A binder at this site has to suit two kinds of chemistry at once, since greasy and aromatic side chains lie among acids and bases that are costly to bury without a partner. The target is a fumarylacetoacetate hydrolase family protein from Bacteroidota, and the binder is a nanobody, numbered sequentially along its chain. All structures and outcomes here are computed, and none comes from an assay.

Target: MKIICLGQNYPHGEAAAPPQPVIFLKPDSCILHGGNPFFLPEFSQRITLEAELAVRICRLGKYIDPRFAHKYYDAFTLGIDFTAQDLYDRLAAEGQPVDIAKGFDGAAAIGRWIDKGAFEDPGRICFGLSDGEKDVMRGEAGQMRFSIDQAIGIVSRYYTLKTGDILLTGAPAAALTVKGGERFTGWIDREEVLRLKIK

Starting nanobody: EVQLVESGGGLVQAGESLRLSCAASGSDFEFEVMGWYRQPPGKQREGVAAISLDGVPYYAESVKGRFAISKANAKNTVYLQMNSLRPEDTAVYYCKVYYGLVSYWGQGTQVTVSS

Modelled complex:
Amino acid sequence: MKIICLGQNYPHGEAAAPPQPVIFLKPDSCILHGGNPFFLPEFSQRITLEAELAVRICRLGKYIDPRFAHKYYDAFTLGIDFTAQDLYDRLAAEGQPVDIAKGFDGAAAIGRWIDKGAFEDPGRICFGLSDGEKDVMRGEAGQMRFSIDQAIGIVSRYYTLKTGDILLTGAPAAALTVKGGERFTGWIDREEVLRLKIK
Amino acid sequence: EVQLVESGGGLVQAGESLRLSCAASGSDFEFEVMGWYRQPPGKQREGVAAISLDGVPYYAESVKGRFAISKANAKNTVYLQMNSLRPEDTAVYYCKVYYGLVSYWGQGTQVTVSS
Repeated sequence: MKIICLGQNYPHGEAAAPPQPVIFLKPDSCILHGGNPFFLPEFSQRITLEAELAVRICRLGKYIDPRFAHKYYDAFTLGIDFTAQDLYDRLAAEGQPVDIAKGFDGAAAIGRWIDKGAFEDPGRICFGLSDGEKDVMRGEAGQMRFSIDQAIGIVSRYYTLKTGDILLTGAPAAALTVKGGERFTGWIDREEVLRLKIK
Repeated sequence: EVQLVESGGGLVQAGESLRLSCAASGSDFEFEVMGWYRQPPGKQREGVAAISLDGVPYYAESVKGRFAISKANAKNTVYLQMNSLRPEDTAVYYCKVYYGLVSYWGQGTQVTVSS
């Protein structure tokens, strides 16, 4: 299975965005297995994270018409998109692929899946990340530049979607730099779906 | 829309200096990398220098020791100090900024170095 990620899928003030969402992959080896802490890797001095609505693919398909995209996913959760940001910045400055900076082991945390039937309108789903005192990241799916259905149409032109694939739908909030000892709780609507410890 | 405004280009003699500047506006995010590319007459665009958000500079081999890239505090502004200019540095110089896997480019400014 694979993790298909969208970049620049939320508006950022008055800034222009590309005409299509940015698409990149994280391998399934990125997935931080349940309950395990995220260990700060030795190759990076600055790790950032972004909280994103995650969508579970439940059907094989390619060249999916957005009008039928709803048939290809069955659940939502919160996903965390980690980046080794100093490595990312160096690779980008050198004109090199940035894949390793987003695709290293543990670079994705995936919460508990909630059946899509629990939601009346995917476009009204709110999600966020809390540090125990306040929300440090918040988003609303209705603010996406490309809806889940539109995104499935776009990404399925390039990749065959398979059961178990995960779509990370983009980050509405600025990336947060993390440090050892931090703890976060992730939520969608009224449900806690993720606990994350940074070590 | 991200807007990039370059300035500081012009005509100079070999051995002289110029300072290019580029101000990025139209966004509320900080660019991960800012830098300069150049297109010499009849040649393809090539990288010159870049600087990361943390202030780490990167240079093409042909300009190391002669050019210095820096960024302004508290602004999306990047500078290129070009010393000991040579006729082969003649080119249109483009500002480039990078955020979220996307590059944004300026319109370019002409630098001409005469013998």

Each variant is built on and compared with the reference, the best design so far.

With L to Y at position 101, in CDR3, predicted binding stays about where it was. The leucine rests against the target's V22, F24 and Y88, and its backbone hydrogen-bonds to Y88. The tyrosine variant cannot be placed reliably, so contacts do not explain the tie, and leucine stays.

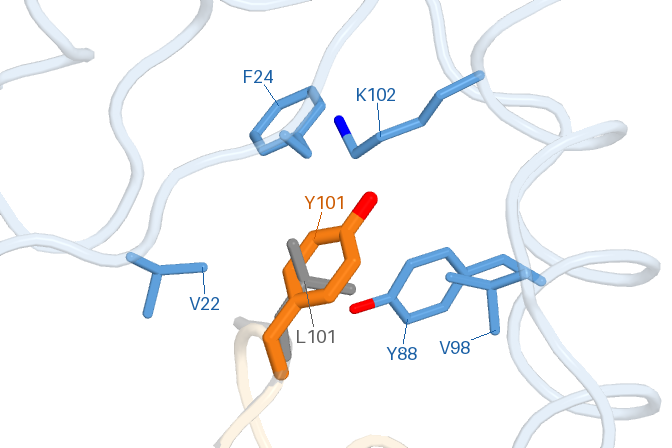
L to Y at position 101 near the target's V22, F24 and Y88, with the old side chain gray, the new one orange and target residues blue. These views use one predicted model apiece and draw its polar contacts as dashes; the description keeps to bonds found in a majority of the models.

Under V to K at position 33 (CDR1) with Y to E at position 58 (CDR2), the modelled interaction is disfavoured. The original residues lie against a target helix, V33 on D89 and A93, Y58 on R90 and A93. Charges may suit the small, nonpolar A93 poorly, but the new pose is uncertain and neither replacement can be singled out.

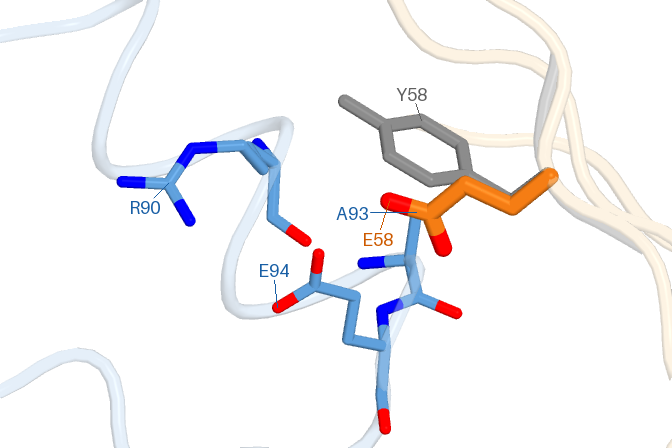
Y to E at position 58, laid onto the earlier pose beside the target's R90, A93 and E94.

L to M at position 101 is a predicted gain for binding. Methionine keeps the leucine's contacts and also reaches the target's V98 and K102, although the binder's F29 loses touch with H12. A longer, flexible chain probably fills this largely hydrophobic spot better. M101 enters the reference.

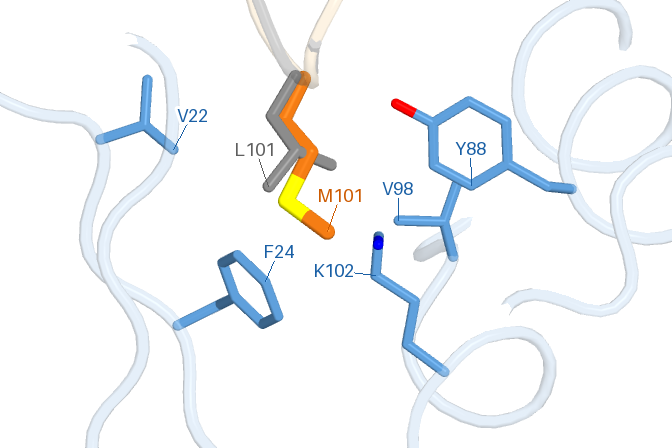
L to M at position 101 among the target's V22, F24, Y88, V98 and K102.

Consider A to T at position 50 with Y to W at position 58. Relative to the reference, predicted affinity is lowered. Both CDR2 residues originally touch the target's A93, so enlarging them may crowd the helix, though the model offers no dependable arrangement to check.

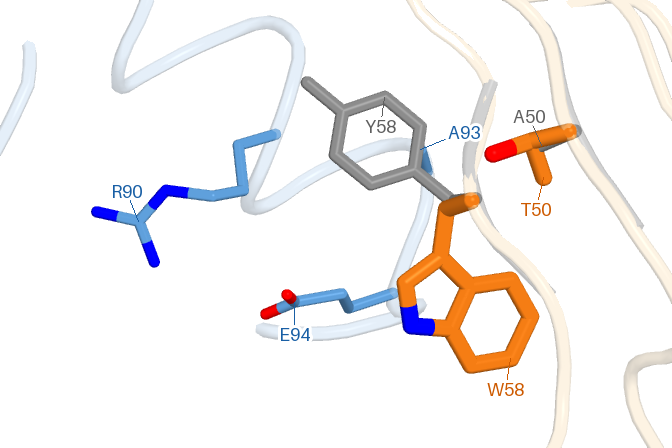
A to T at position 50 and Y to W at position 58, laid onto the earlier pose near the target's R90 and A93.

Consider Y to P at position 58 with V to T at position 102, which greatly worsens computed binding. The binder's V102, in CDR3, only grazes the target's Q8, P18 and V22. Proline removes the ring lying on R90 and A93 and could distort the binder's backbone, but the pose is unresolved and the cause uncertain.

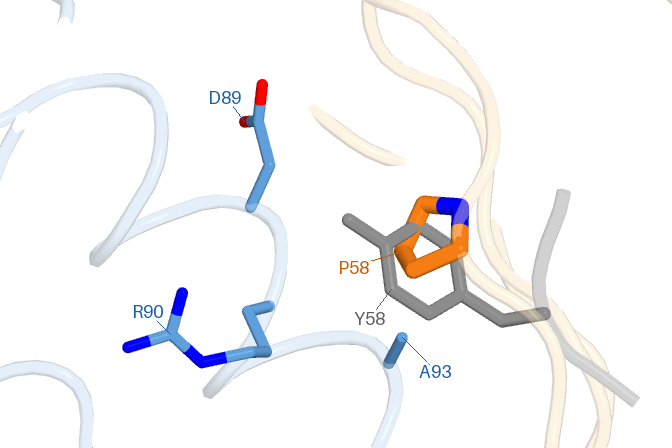
Y to P at position 58 beside the target's D89, R90 and A93.

When it comes to K to E at position 96 with Y to K at position 99, predicted binding gets much worse. In the reference's CDR3, K96 brushes the target's A92 and Y99 makes a backbone hydrogen bond to Q8. These light contacts hardly explain the loss, and the variant's placement is unclear.

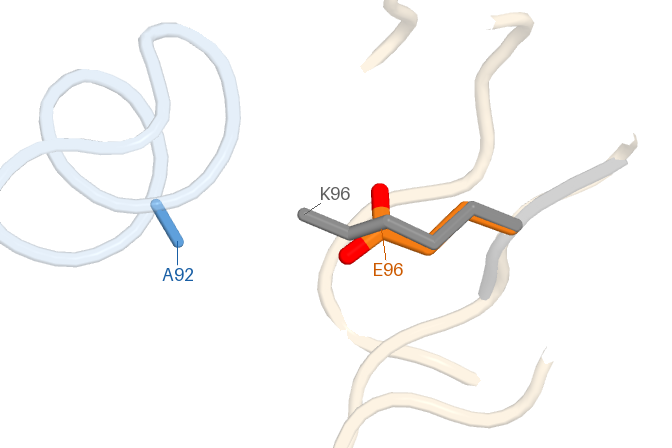
K to E at position 96, laid onto the earlier pose near the target's A92.

Under E to I at position 32 with Y to I at position 58, the computed interaction is strongly disfavoured. Isoleucine can supply neither the hydrogen bond from E32, in CDR1, to the target's Y88 nor a flat face for R90 and A93. Either loss could matter, and no trustworthy pose emerges.

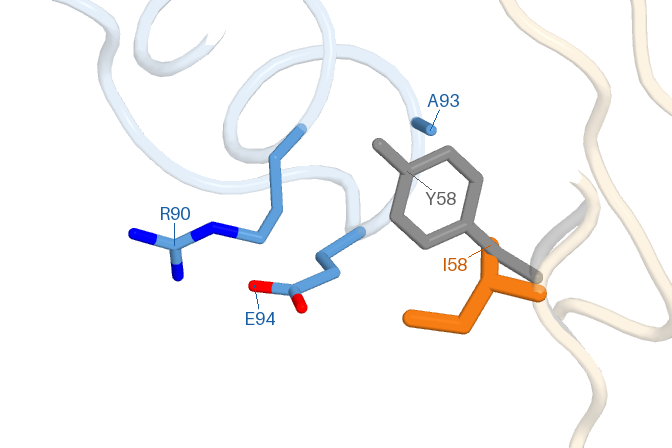
Y to I at position 58, laid onto the earlier pose beside the target's R90 and A93.

V to R at position 33 is a large predicted loss. Arginine might seem a partner for the target's D89, yet the model finds no settled fit. Valine sits against both D89 and A93, where a long, charged chain probably lacks room, a reading that also fits the earlier lysine.

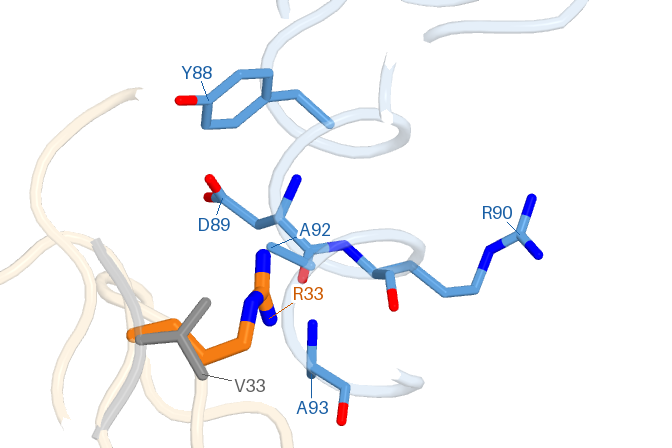
V to R at position 33, laid onto the earlier pose near the target's Y88, D89 and A93.

Consider Y to Q at position 99. Expected affinity falls far below that of the reference, and the pose becomes doubtful. Glutamine could make the same backbone bond to the target's Q8, so that contact is no explanation. The ring may help shape CDR3.

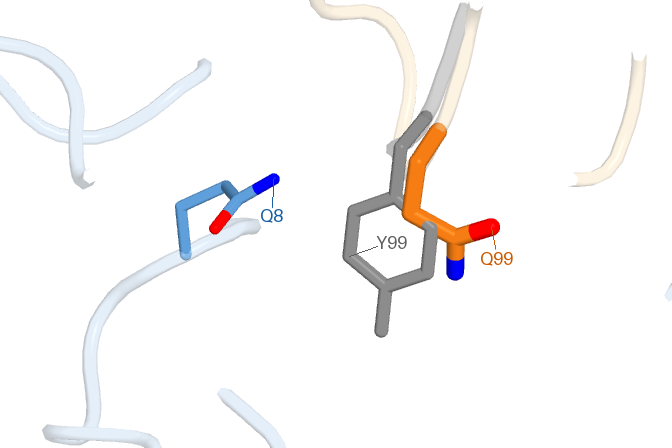
Y to Q at position 99 next to the target's Q8.

Consider D to W at position 54, in CDR2, which sharply worsens predicted binding. The aspartate forms a salt bridge with the target's R46, while lying near the like-charged D89. Tryptophan removes the bridge with nothing to replace it and may be too bulky, though its position cannot be established.

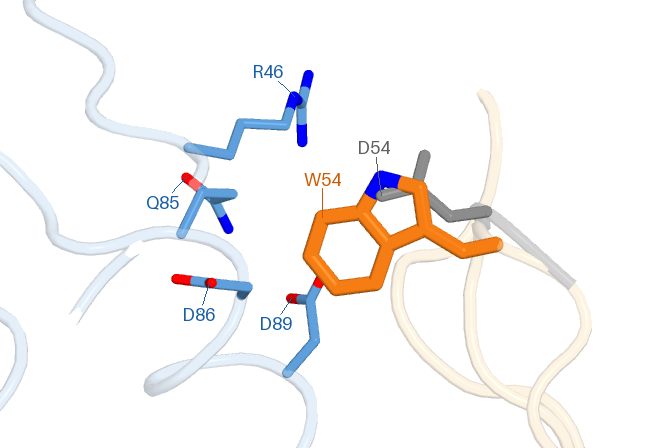
D to W at position 54 near the target's R46, D86 and D89.

As for L to E at position 53, modelled binding gets better. This CDR2 leucine has no lasting contact with the target, whereas glutamate forms a salt bridge with R46 and touches D89. The added attraction apparently outweighs repulsion from D89. E53 is carried forward.

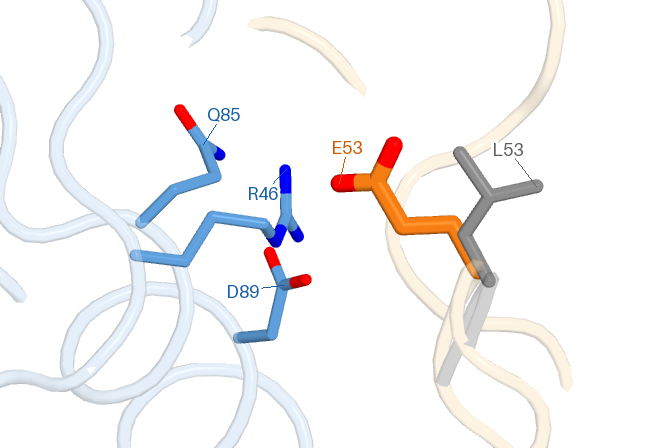
L to E at position 53 near the target's R46, Q85 and D89.

Under E to L at position 32, the predicted interaction is heavily disfavoured, with no clear binding geometry. Glutamate both lies against the target's Y88 and hydrogen-bonds to it. Leucine, like isoleucine before, offers only nonpolar surface, which suggests that the polar bond matters.

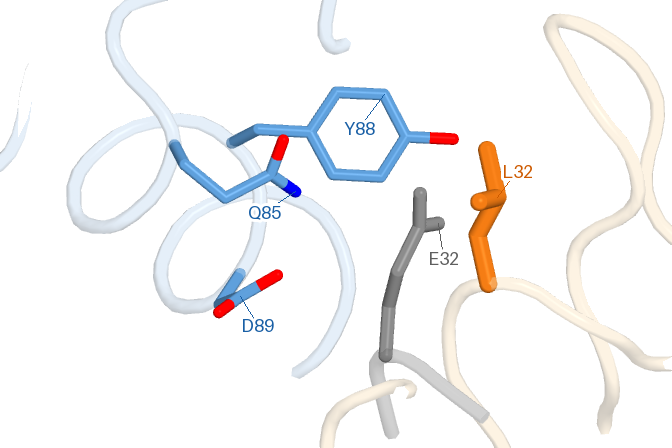
E to L at position 32 beside the target's Q85, Y88 and D89.

S to N at position 52 with G to Y at position 100 is a computed gain. In CDR2, asparagine adds a hydrogen bond to the target's D89, which serine merely touches, and the binder's D54 no longer sits close to that acid. In CDR3, glycine skims Q8, V22 and Y88, whereas tyrosine nestles against G7, Q8, F24, E50 and K102 and hydrogen-bonds to E50 and D81. A ring tipped with a hydroxyl plausibly suits this mixed pocket, but the credit belongs to the pair, and both join the reference.

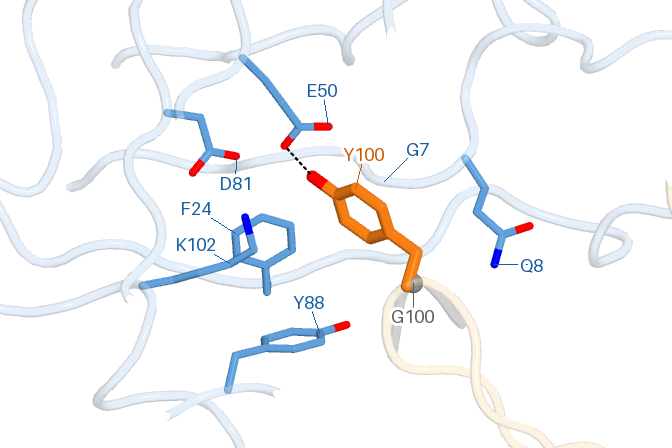
G to Y at position 100 among the target's G7, Q8, F24, E50, D81 and K102.

Consider Y to V at position 58. Predicted affinity is greatly lowered. Valine loses the target's R90 and scarcely reaches A93, and the bond from the binder's N52 to D89 disappears too. The ring seems to steady CDR2 against the helix.

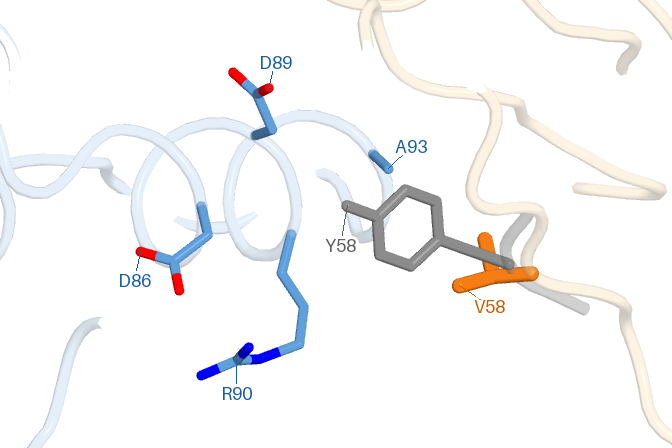
Y to V at position 58 near the target's D89, R90 and A93.

Consider Y to D at position 100, which badly worsens modelled binding. Aspartate contacts only the target's Q8, hydrogen-bonding to its backbone. It is probably too short to fill the pocket and ill matched to the acidic E50 and D81, which supports a role for tyrosine in the earlier gain.

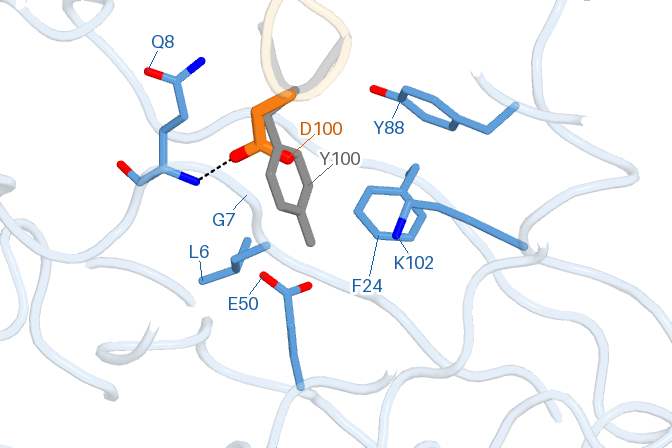
Y to D at position 100 near the target's Q8, F24, E50 and K102.

When it comes to F to V at position 29 with D to V at position 54, predicted binding gets better. In CDR1, contact with the target's H12 and A15 shrinks to a brush with H12. V54 trades a salt bridge for simple contact with R46, perhaps affordable now that E53 pairs with it. Elsewhere, the framework's Y37 gains a hydrogen bond to the backbone of A93, while M101 stops resting on Y88. These mixed changes do not clearly explain the gain, and both valines are kept.

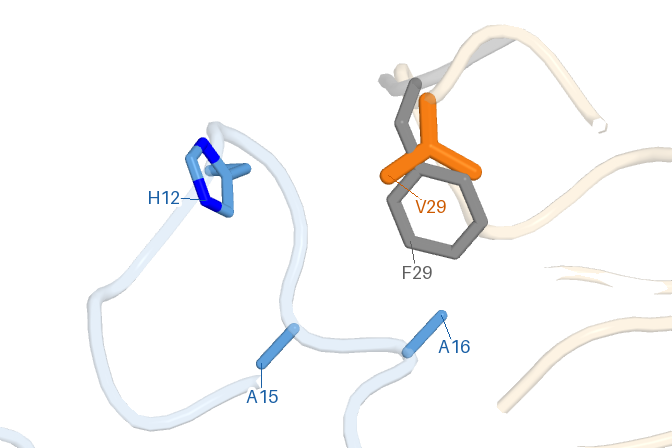
F to V at position 29 near the target's H12, A15 and A16.

Under Y to H at position 58, the computed interaction is disfavoured. Histidine makes no persistent contact with the target, and the binder's A50 also comes off A93. A smaller, more polar ring seems unable to cover the helix as tyrosine does.

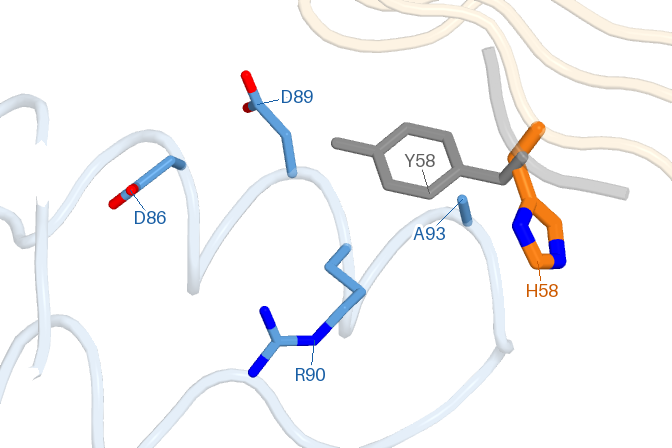
Y to H at position 58 near the target's D89, R90 and A93.

Y to F at position 58 makes little predicted difference. Phenylalanine retains the target's R90 and A93 and also touches D89, suggesting that the six-membered ring matters and the hydroxyl is dispensable. The reference keeps tyrosine.

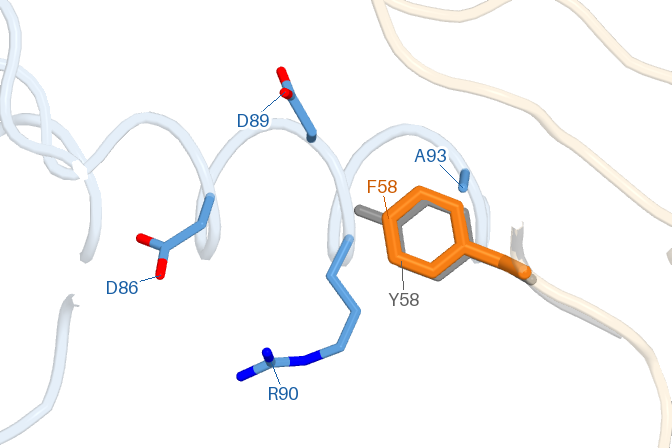
Y to F at position 58 near the target's D89, R90 and A93.

The best design overall carries V29, N52, E53, V54, Y100 and M101, and is predicted to bind far better than the start, with a confidently modelled interface.

Final nanobody: EVQLVESGGGLVQAGESLRLSCAASGSDVEFEVMGWYRQPPGKQREGVAAINEVGVPYYAESVKGRFAISKANAKNTVYLQMNSLRPEDTAVYYCKVYYYMVSYWGQGTQVTVSS

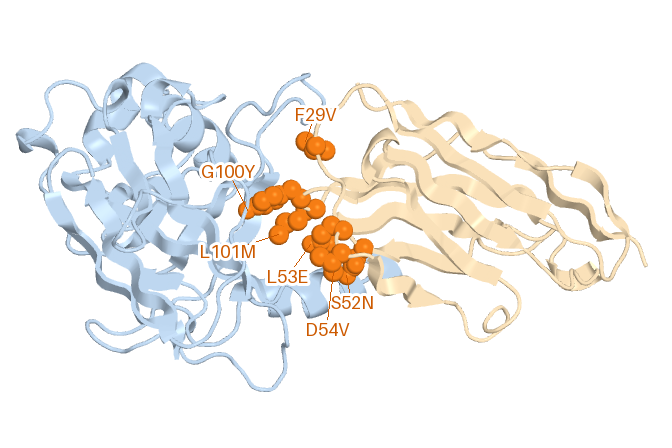
The final complex, with the target pale blue, the binder pale orange and side chains that differ from the start as orange spheres.

The predictions favour a binder that fills the pocket around the target's F24 and covers the helix bearing Y88 to A93. In CDR3, that means tyrosine at position 100, hydrogen-bonded to the target's E50, a flexible hydrophobic residue such as methionine at 101, and tyrosine retained at 99. Against the helix, they favour glutamate at 32 to bond with Y88, compact valine at 33, and tyrosine or phenylalanine at 58 over R90 and A93. The target's R46 is served by an acid at 53. Asparagine at 52 and the valines at 29 and 54 have support only from paired replacements. The predictions count against a long basic residue at 33, an aliphatic one at 32, tryptophan at 54, aspartate at 100, and giving up the six-membered ring at 58 or 99.